The starting design is a nanobody directed at an OmpA-like domain-containing protein from Comamonadaceae. It sits across the target's strands, with CDR2 making much of the contact, while CDR3 and part of the framework reach a neighbouring helix.

Target sequence: MIYFDYNSSEIKPEGVELIDAHARFLIANKTRQVSLEGHTDERGGREFNLALGQKRAEAVRTRMRLQGVTDIQMEAVSFGKEKPAAAGNDDAAHAQNRRAEINYAR

Starting nanobody: QVQLVESGGGLVQAGGSLRLSCAASGSISSINLMGWYRQAPGKERELVAAITIRFGFTYYADSVKGRFTISRDNAKNTVYLQMNSLKPEDTAVYYCAAQRRFSGREYWGQGTQVTVSS

Co-folded model of the target and the binder:
């Protein structure tokens, strides 16, 4: 998973390393497909969080394209705050929910 | 502009099955995700199931896993929700939603009532 700071879609240095590893795998495995899913914590309105989640997913997609992955292997979607990874309202739960997931097909 | 039309709701006894359909029309090439939400009286709307349009990745709420199946027919621009082993707790208005690529903007149907009697 790629984690983000509050209200940010900027990819942290550790996230860049993880994305680049997945990109190398996808380049070597042209038949593999991924869903890039953006998520937020629960703070803020539904529409704002859907847009923020989409920006997070697109940031991962853009980094993978720069590494040579083509769009034939990727799709980017957002769940906003609708699919939390951690329940609750504390800082730890928020940090786990501010994420983009890289999910492989099949 | 995208329009969503739901059908297939109704009254069914516990243990029964229903199949919901959501037909999409309009500027549908911009849609990347479709799904079903539900809202019971006095409760918040919740995500039930979703499917990605290109690759068909599926997502389910824990409360429906193993009982509900979402599927798509891209030739008809239609998404289905097969609901099996229905429980009274599944009683709700079910809304189809579609999400626009890049922005995450949502389009909603008007809803279809599902009532499960014991």
């Amino acid at each position: 998973m790629i984690y983000f700071d509050y209200n940010s879609s900027e990819i942290k240095p550790e996230g860049v390393e993880l994305i680049d590893a997945h990109a190398r795998f996808l380049i070597a495995n042209k038949t593999r497909q991924v869903s890039l899913e953006g998520h937020t914590d629960e703070r803020g309105g539904r529409e704002f969080n859907l847009a923020l989640g989409q920006k997070r997913a697109e940031a991962v997609r853009t980094r993978m394209r720069l590494q040579g992955v083509t769009d034939i292997q990727m799709e980017a979607v957002s769940f906003g705050k609708e699919k939390p990874a951690a329940a609750g309202n504390d800082d730890a739960a928020h940090a786990q929910n501010r994420r983009a997931e890289i999910n492989y097909a099949r | 502009q995208v329009q969503l039309v739901e059908s297939g709701g109704g009254l069914v006894q516990a243990g029964g099955s229903l199949r919901l359909s959501c037909a999409a029309s309009g500027s549908i090439s911009s849609i990347n995700l479709m799904g079903w939400y539900r809202q019971a009286p006095g409760k918040e709307r919740e995500l039930v199931a979703a499917i990605t349009i290109r690759f068909g990745f599926t997502y389910y709420a824990d409360s429906v896993k193993g009982r509900f199946t979402i599927s798509r027919d891209n030739a008809k621009n239609t998404v289905y929700l097969q609901m099996n082993s229905l429980k009274p707790e599944d009683t709700a208005v079910y809304y189809c939603a579609a999400q626009r690529r890049f922005s995450g903007r949502e389009y909603w149907g008007q809803g279809t009532q599902v009532t499960v009697s014991s």

Residues are numbered sequentially along each chain, not by an antibody scheme. All structures and binding effects here are computed estimates that await experimental confirmation.

In CDR2, the binder's T52, R54 and F55 gather around target E75, F57 lies against target V34, S35 and N103 to A105, and Y59 hydrogen-bonds to target S35 and E37. The binder's L33, L47 and A50 cover target F79, and its E106 forms a salt bridge with target R46.

The first round makes the CDR3 edit F102->Y. The variant's predicted affinity is about the same as that of the starting design. Either ring rests against target E58, and the added hydroxyl finds no hydrogen-bond partner. The starting design remains the running best.

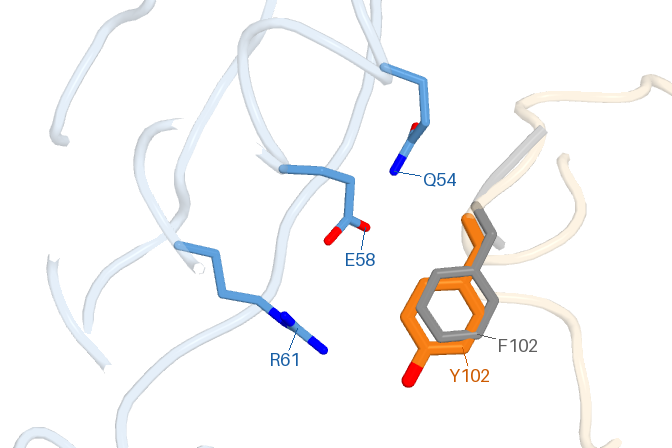
F102->Y beside target Q54, E58 and R61, with the old side chain gray, the new one orange and target residues blue. Each close-up shows one of several predicted models, with close polar atoms joined by dashes; the description keeps to bonds found in a majority of the models.

The next round tries E106->Q, also in CDR3. What this does is boost predicted binding. Glutamine keeps the contact with target L50 but gives up the salt bridge to target R46, and binder Y37 loses touch with that arginine too. A neutral amide may be easier to hold beside a leucine than a charge, though the contacts show only losses and do not explain the gain. The edit is carried forward.

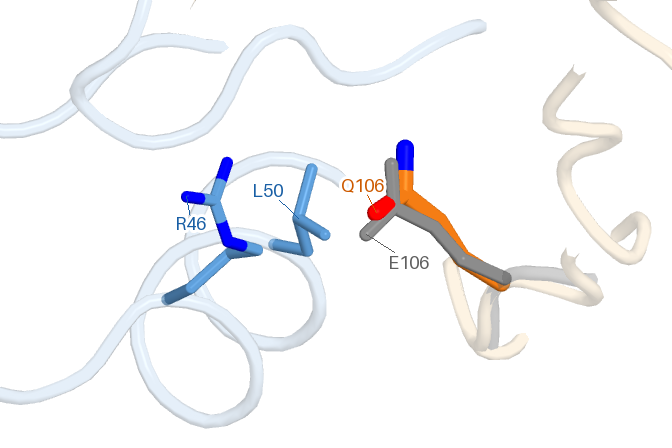
E106->Q with target R46 and L50.

Following F55->T/Y59->R/S103->T, modelled binding is essentially unaltered. Binder T55 hydrogen-bonds to target E75 but covers less surface than the ring did, and binder R59 makes a salt bridge with target E37. Binder position 103 stays at the fringe. Gains and losses may cancel, and the set is dropped.

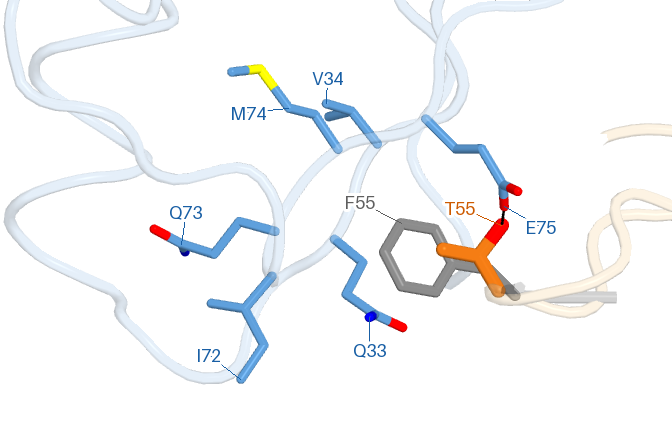
F55->T with target Q33, V34 and I72 to E75.

With T52->N in CDR2, predicted affinity is lower than that of the running best. Threonine hydrogen-bonds to target E75 and fits against it and target V77, whereas asparagine only grazes them. Binder R54 and R101 gain salt bridges to target E75, evidently without making up the loss. The site may need a compact, branched side chain, and threonine stays.

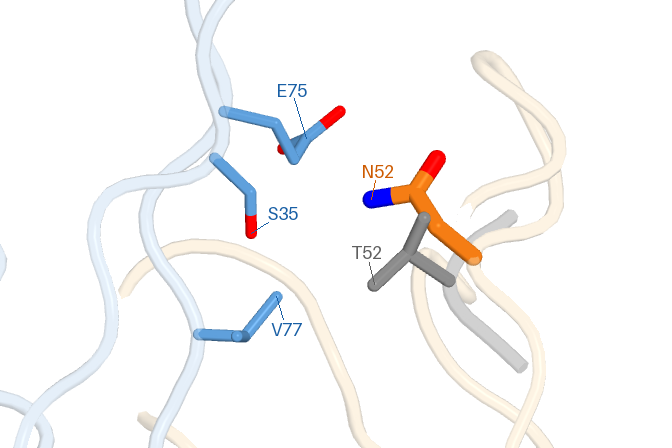
T52->N with target S35, E75 and V77.

What S103->F does in CDR3 is leave computed binding much as it was. Serine skims L50, A51 and Q54 on the target helix, and the larger ring merely brushes A51. The extra hydrophobic surface appears to go unused, and the edit is set aside.

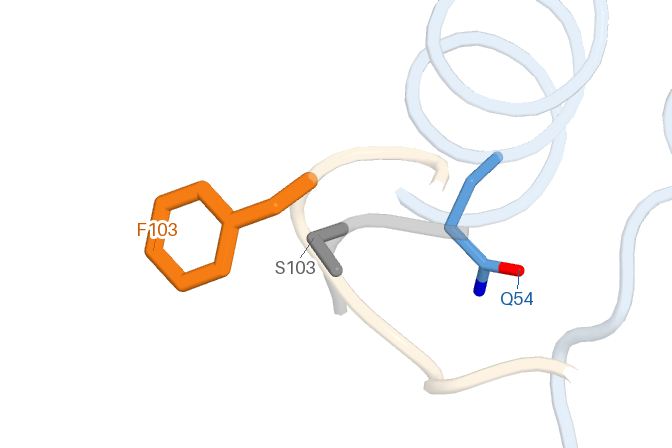
S103->F near target Q54.

After the CDR3 edits Q99->N/F102->Y/Q106->F, binding is predicted to be about unchanged. Binder N99 preserves the hydrogen bond to the backbone of target S78. Binder F106 lies against target R46 and L50 and makes a backbone hydrogen bond to target E47, while binder Y102 eases away from target E58. None of these edits is kept.

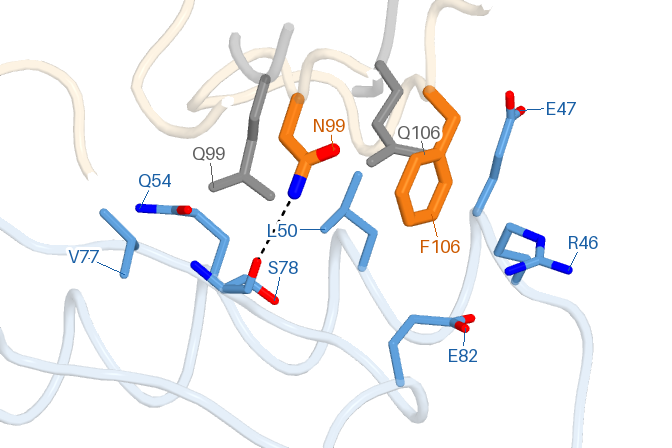
Q99->N and Q106->F with target R46, E47, L50 and S78.

The T52->D/F57->I/G104->V variant has a lower predicted affinity than the running best. The nanobody adopts a different pose, with its I57 against target K55, E58, A59 and T62 and its V104 against target G68. An aspartate beside target E75 would plausibly be repelled in the original pose, but no single edit can be held responsible. The set is discarded.

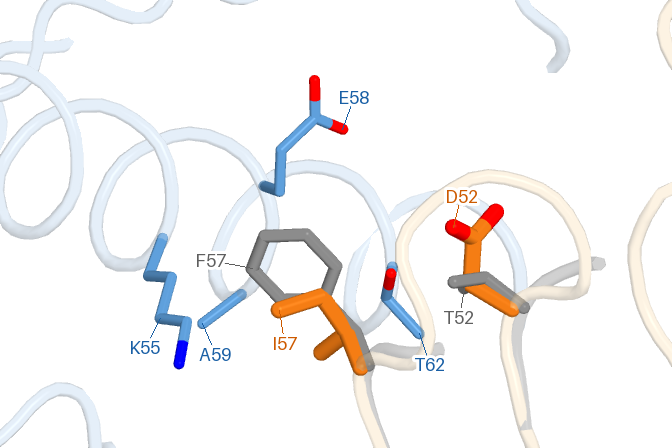
F57->I and T52->D with target K55, E58, A59 and T62, the old binder laid onto the new pose.

The effect of T52->V is to strengthen predicted binding. Valine has threonine's shape, with a methyl in place of the hydroxyl, so it loses the hydrogen bond to target E75 but still leans on that residue. Binder R54 gains a salt bridge to the same glutamate, as it did with asparagine at 52, so that bridge alone is an unlikely explanation. Together, the variants suggest that a snug, branched shape matters more here than polarity. This design becomes the running best.

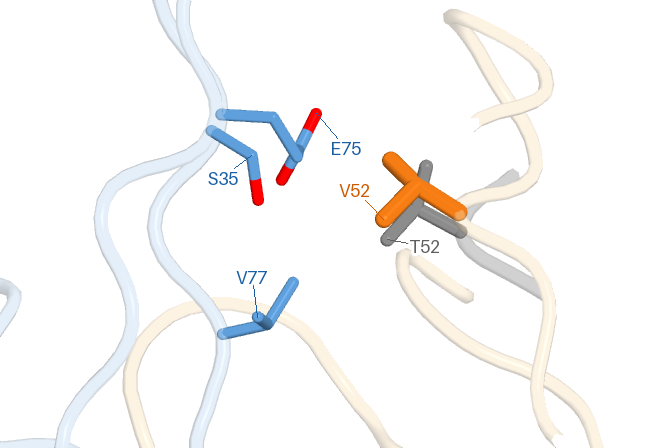
T52->V with target S35, E75 and V77.

Following S103->G, computed binding is reduced. Neither residue does much more than skim the helix near target Q54, but binder Q99 loosens against target S78 and binder W108 loses contact with target R46. Since phenylalanine is tolerated here, the cost may come from glycine making CDR3 more flexible. Serine is retained.

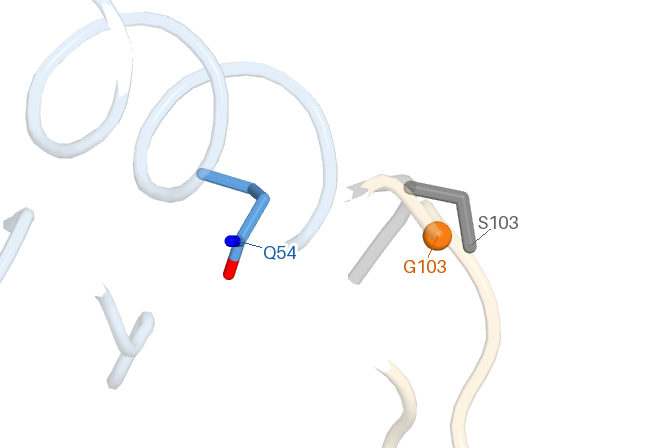
S103->G near target Q54.

For F102->G, predicted affinity is about level with the running best. By this stage the ring only grazes target Q54, E58 and R61, so removing it probably sacrifices little. The edit is not adopted.

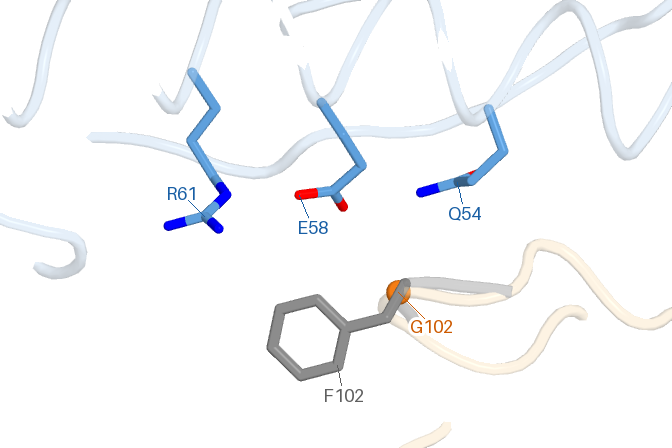
F102->G with target Q54, E58 and R61.

S103->D leaves modelled binding about where it was. Like serine, aspartate stays at the edge of target A51 and Q54, and its charge finds no partner. The running best stands.

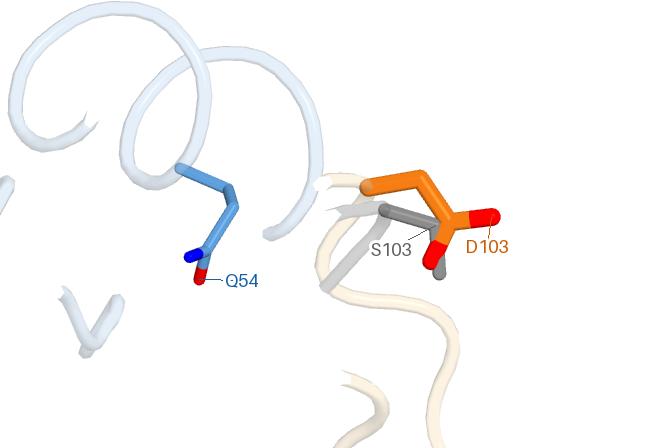
S103->D near target Q54.

After F57->M in CDR2, expected binding is essentially unaltered. Methionine keeps the contacts with target S35, Y104 and A105, trading target Q33 and V34 for target N103. This patch appears not to require an aromatic ring, though the running best keeps its phenylalanine.

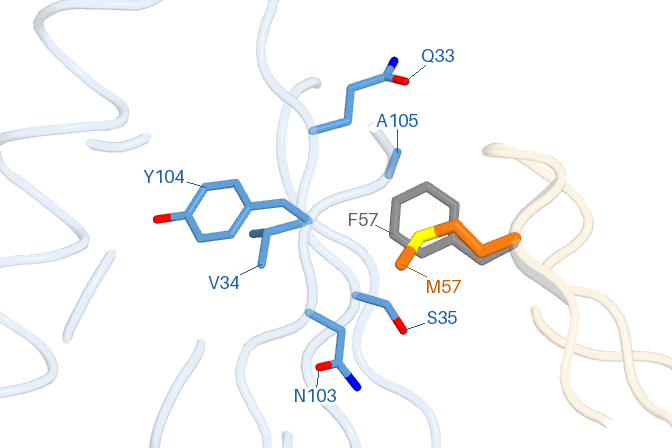
F57->M with target Q33 to S35 and N103 to A105.

The F57->N/Y59->S variant has a higher predicted affinity than the running best. Binder N57 hydrogen-bonds to target S35, taking over a role of binder Y59, and still touches target A105. Binder S59 loses the hydrogen bond to target E37 and only skims target F79 and K83. In the framework, binder E44 gains a salt bridge to target R46. Small polar groups may suit these partly polar strands better than bulky rings, although the credit cannot be divided. Both edits are carried forward.

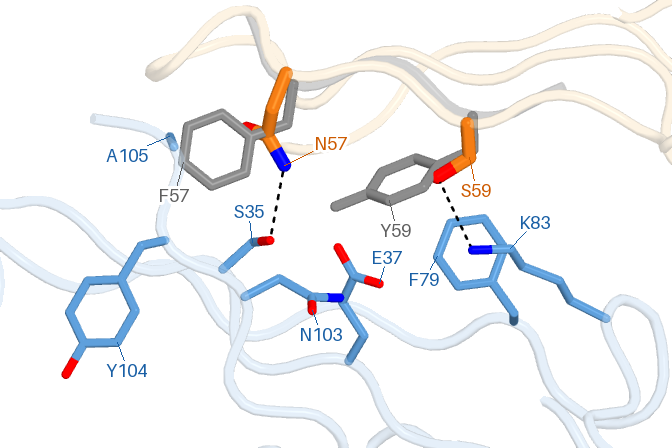
F57->N and Y59->S with target S35, E37, F79, K83 and A105.

What F55->I does is leave predicted binding roughly unchanged. Isoleucine holds on to target Q33, V34 and A105 and adds target S35, while releasing target Q73 to E75. Binder R54 picks up target I72. An aliphatic side chain seems adequate here, but the edit is not kept.

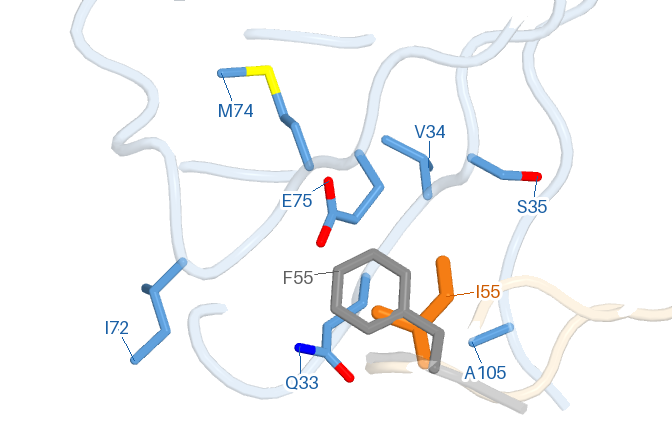
F55->I with target Q33 to S35, I72, M74, E75 and A105.

Following F55->L/S59->N/G104->S, computed binding is enhanced. Binder L55 lies against target Q33 to S35 and E75. Binder N59 reaches further than serine, restoring the hydrogen bond to target E37 and the contact with target F79 and K83, although binder N57 loses its bond to target S35. Binder S104 settles against target L50 and A51, where glycine scarcely met the helix. Any of these edits may contribute, and together they give the new running best.

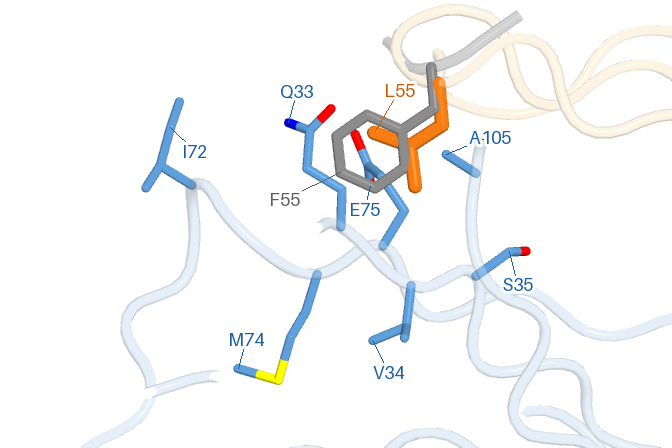
F55->L with target Q33 to S35, I72, M74, E75 and A105.

With R101->S in CDR3, predicted affinity falls below that of the running best. Arginine lies along target E75 and forms a salt bridge with it, whereas serine is short, uncharged and hardly reaches it. Binder R54 also sits less closely against that glutamate. Losing the charge pair is the likely cost, and arginine stays.

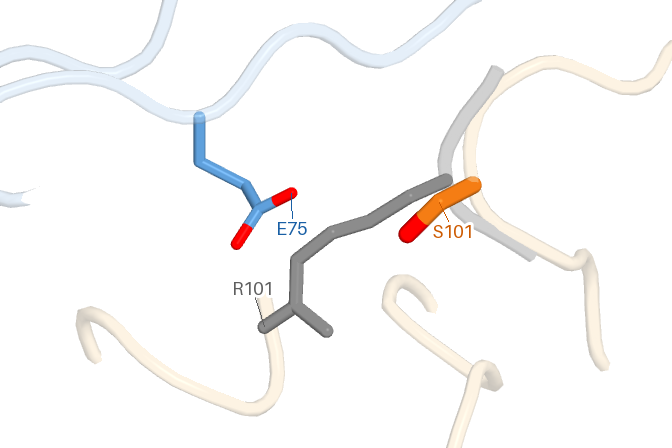
R101->S with target E75.

The best design overall therefore carries T52->V/F55->L/F57->N/Y59->N/G104->S/E106->Q relative to the start. Its predicted binding is far better, and its interface is modelled with confidence.

Final nanobody: QVQLVESGGGLVQAGGSLRLSCAASGSISSINLMGWYRQAPGKERELVAAIVIRLGNTNYADSVKGRFTISRDNAKNTVYLQMNSLKPEDTAVYYCAAQRRFSSRQYWGQGTQVTVSS

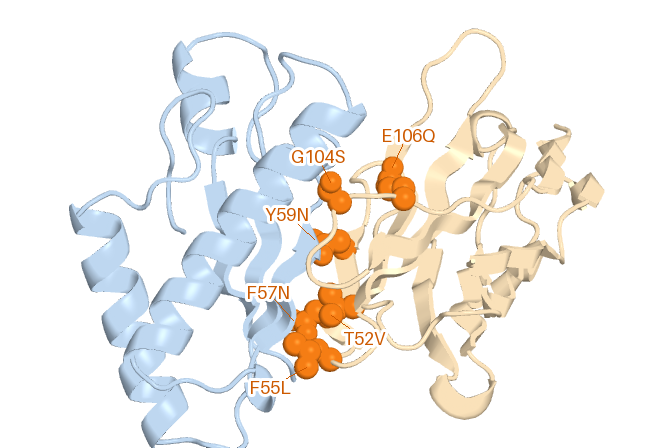
The whole final complex, with the target pale blue, the binder pale orange and side chains that differ from the start as orange spheres.

The predictions favor a binder built around target E75, V77 and F79. Arginines at binder positions 54 and 101 pair with the glutamate, a compact valine at 52 fits against it and target V77, and binder L33, L47 and A50 cover target F79. Alongside, the favored combination has a hydrophobic leucine at binder 55 and asparagines at 57 and 59, which hydrogen-bond to the backbone of target N103 and Y104 and to target E37. Near target L50, the models prefer a neutral residue at binder 106 and accommodate a small serine at 104.

Extra bulk at binder 103 brings no predicted benefit, and the ring at 102 appears dispensable. The changes to avoid are asparagine at binder 52 and possibly aspartate there too, glycine at 103, and loss of the arginine at 101.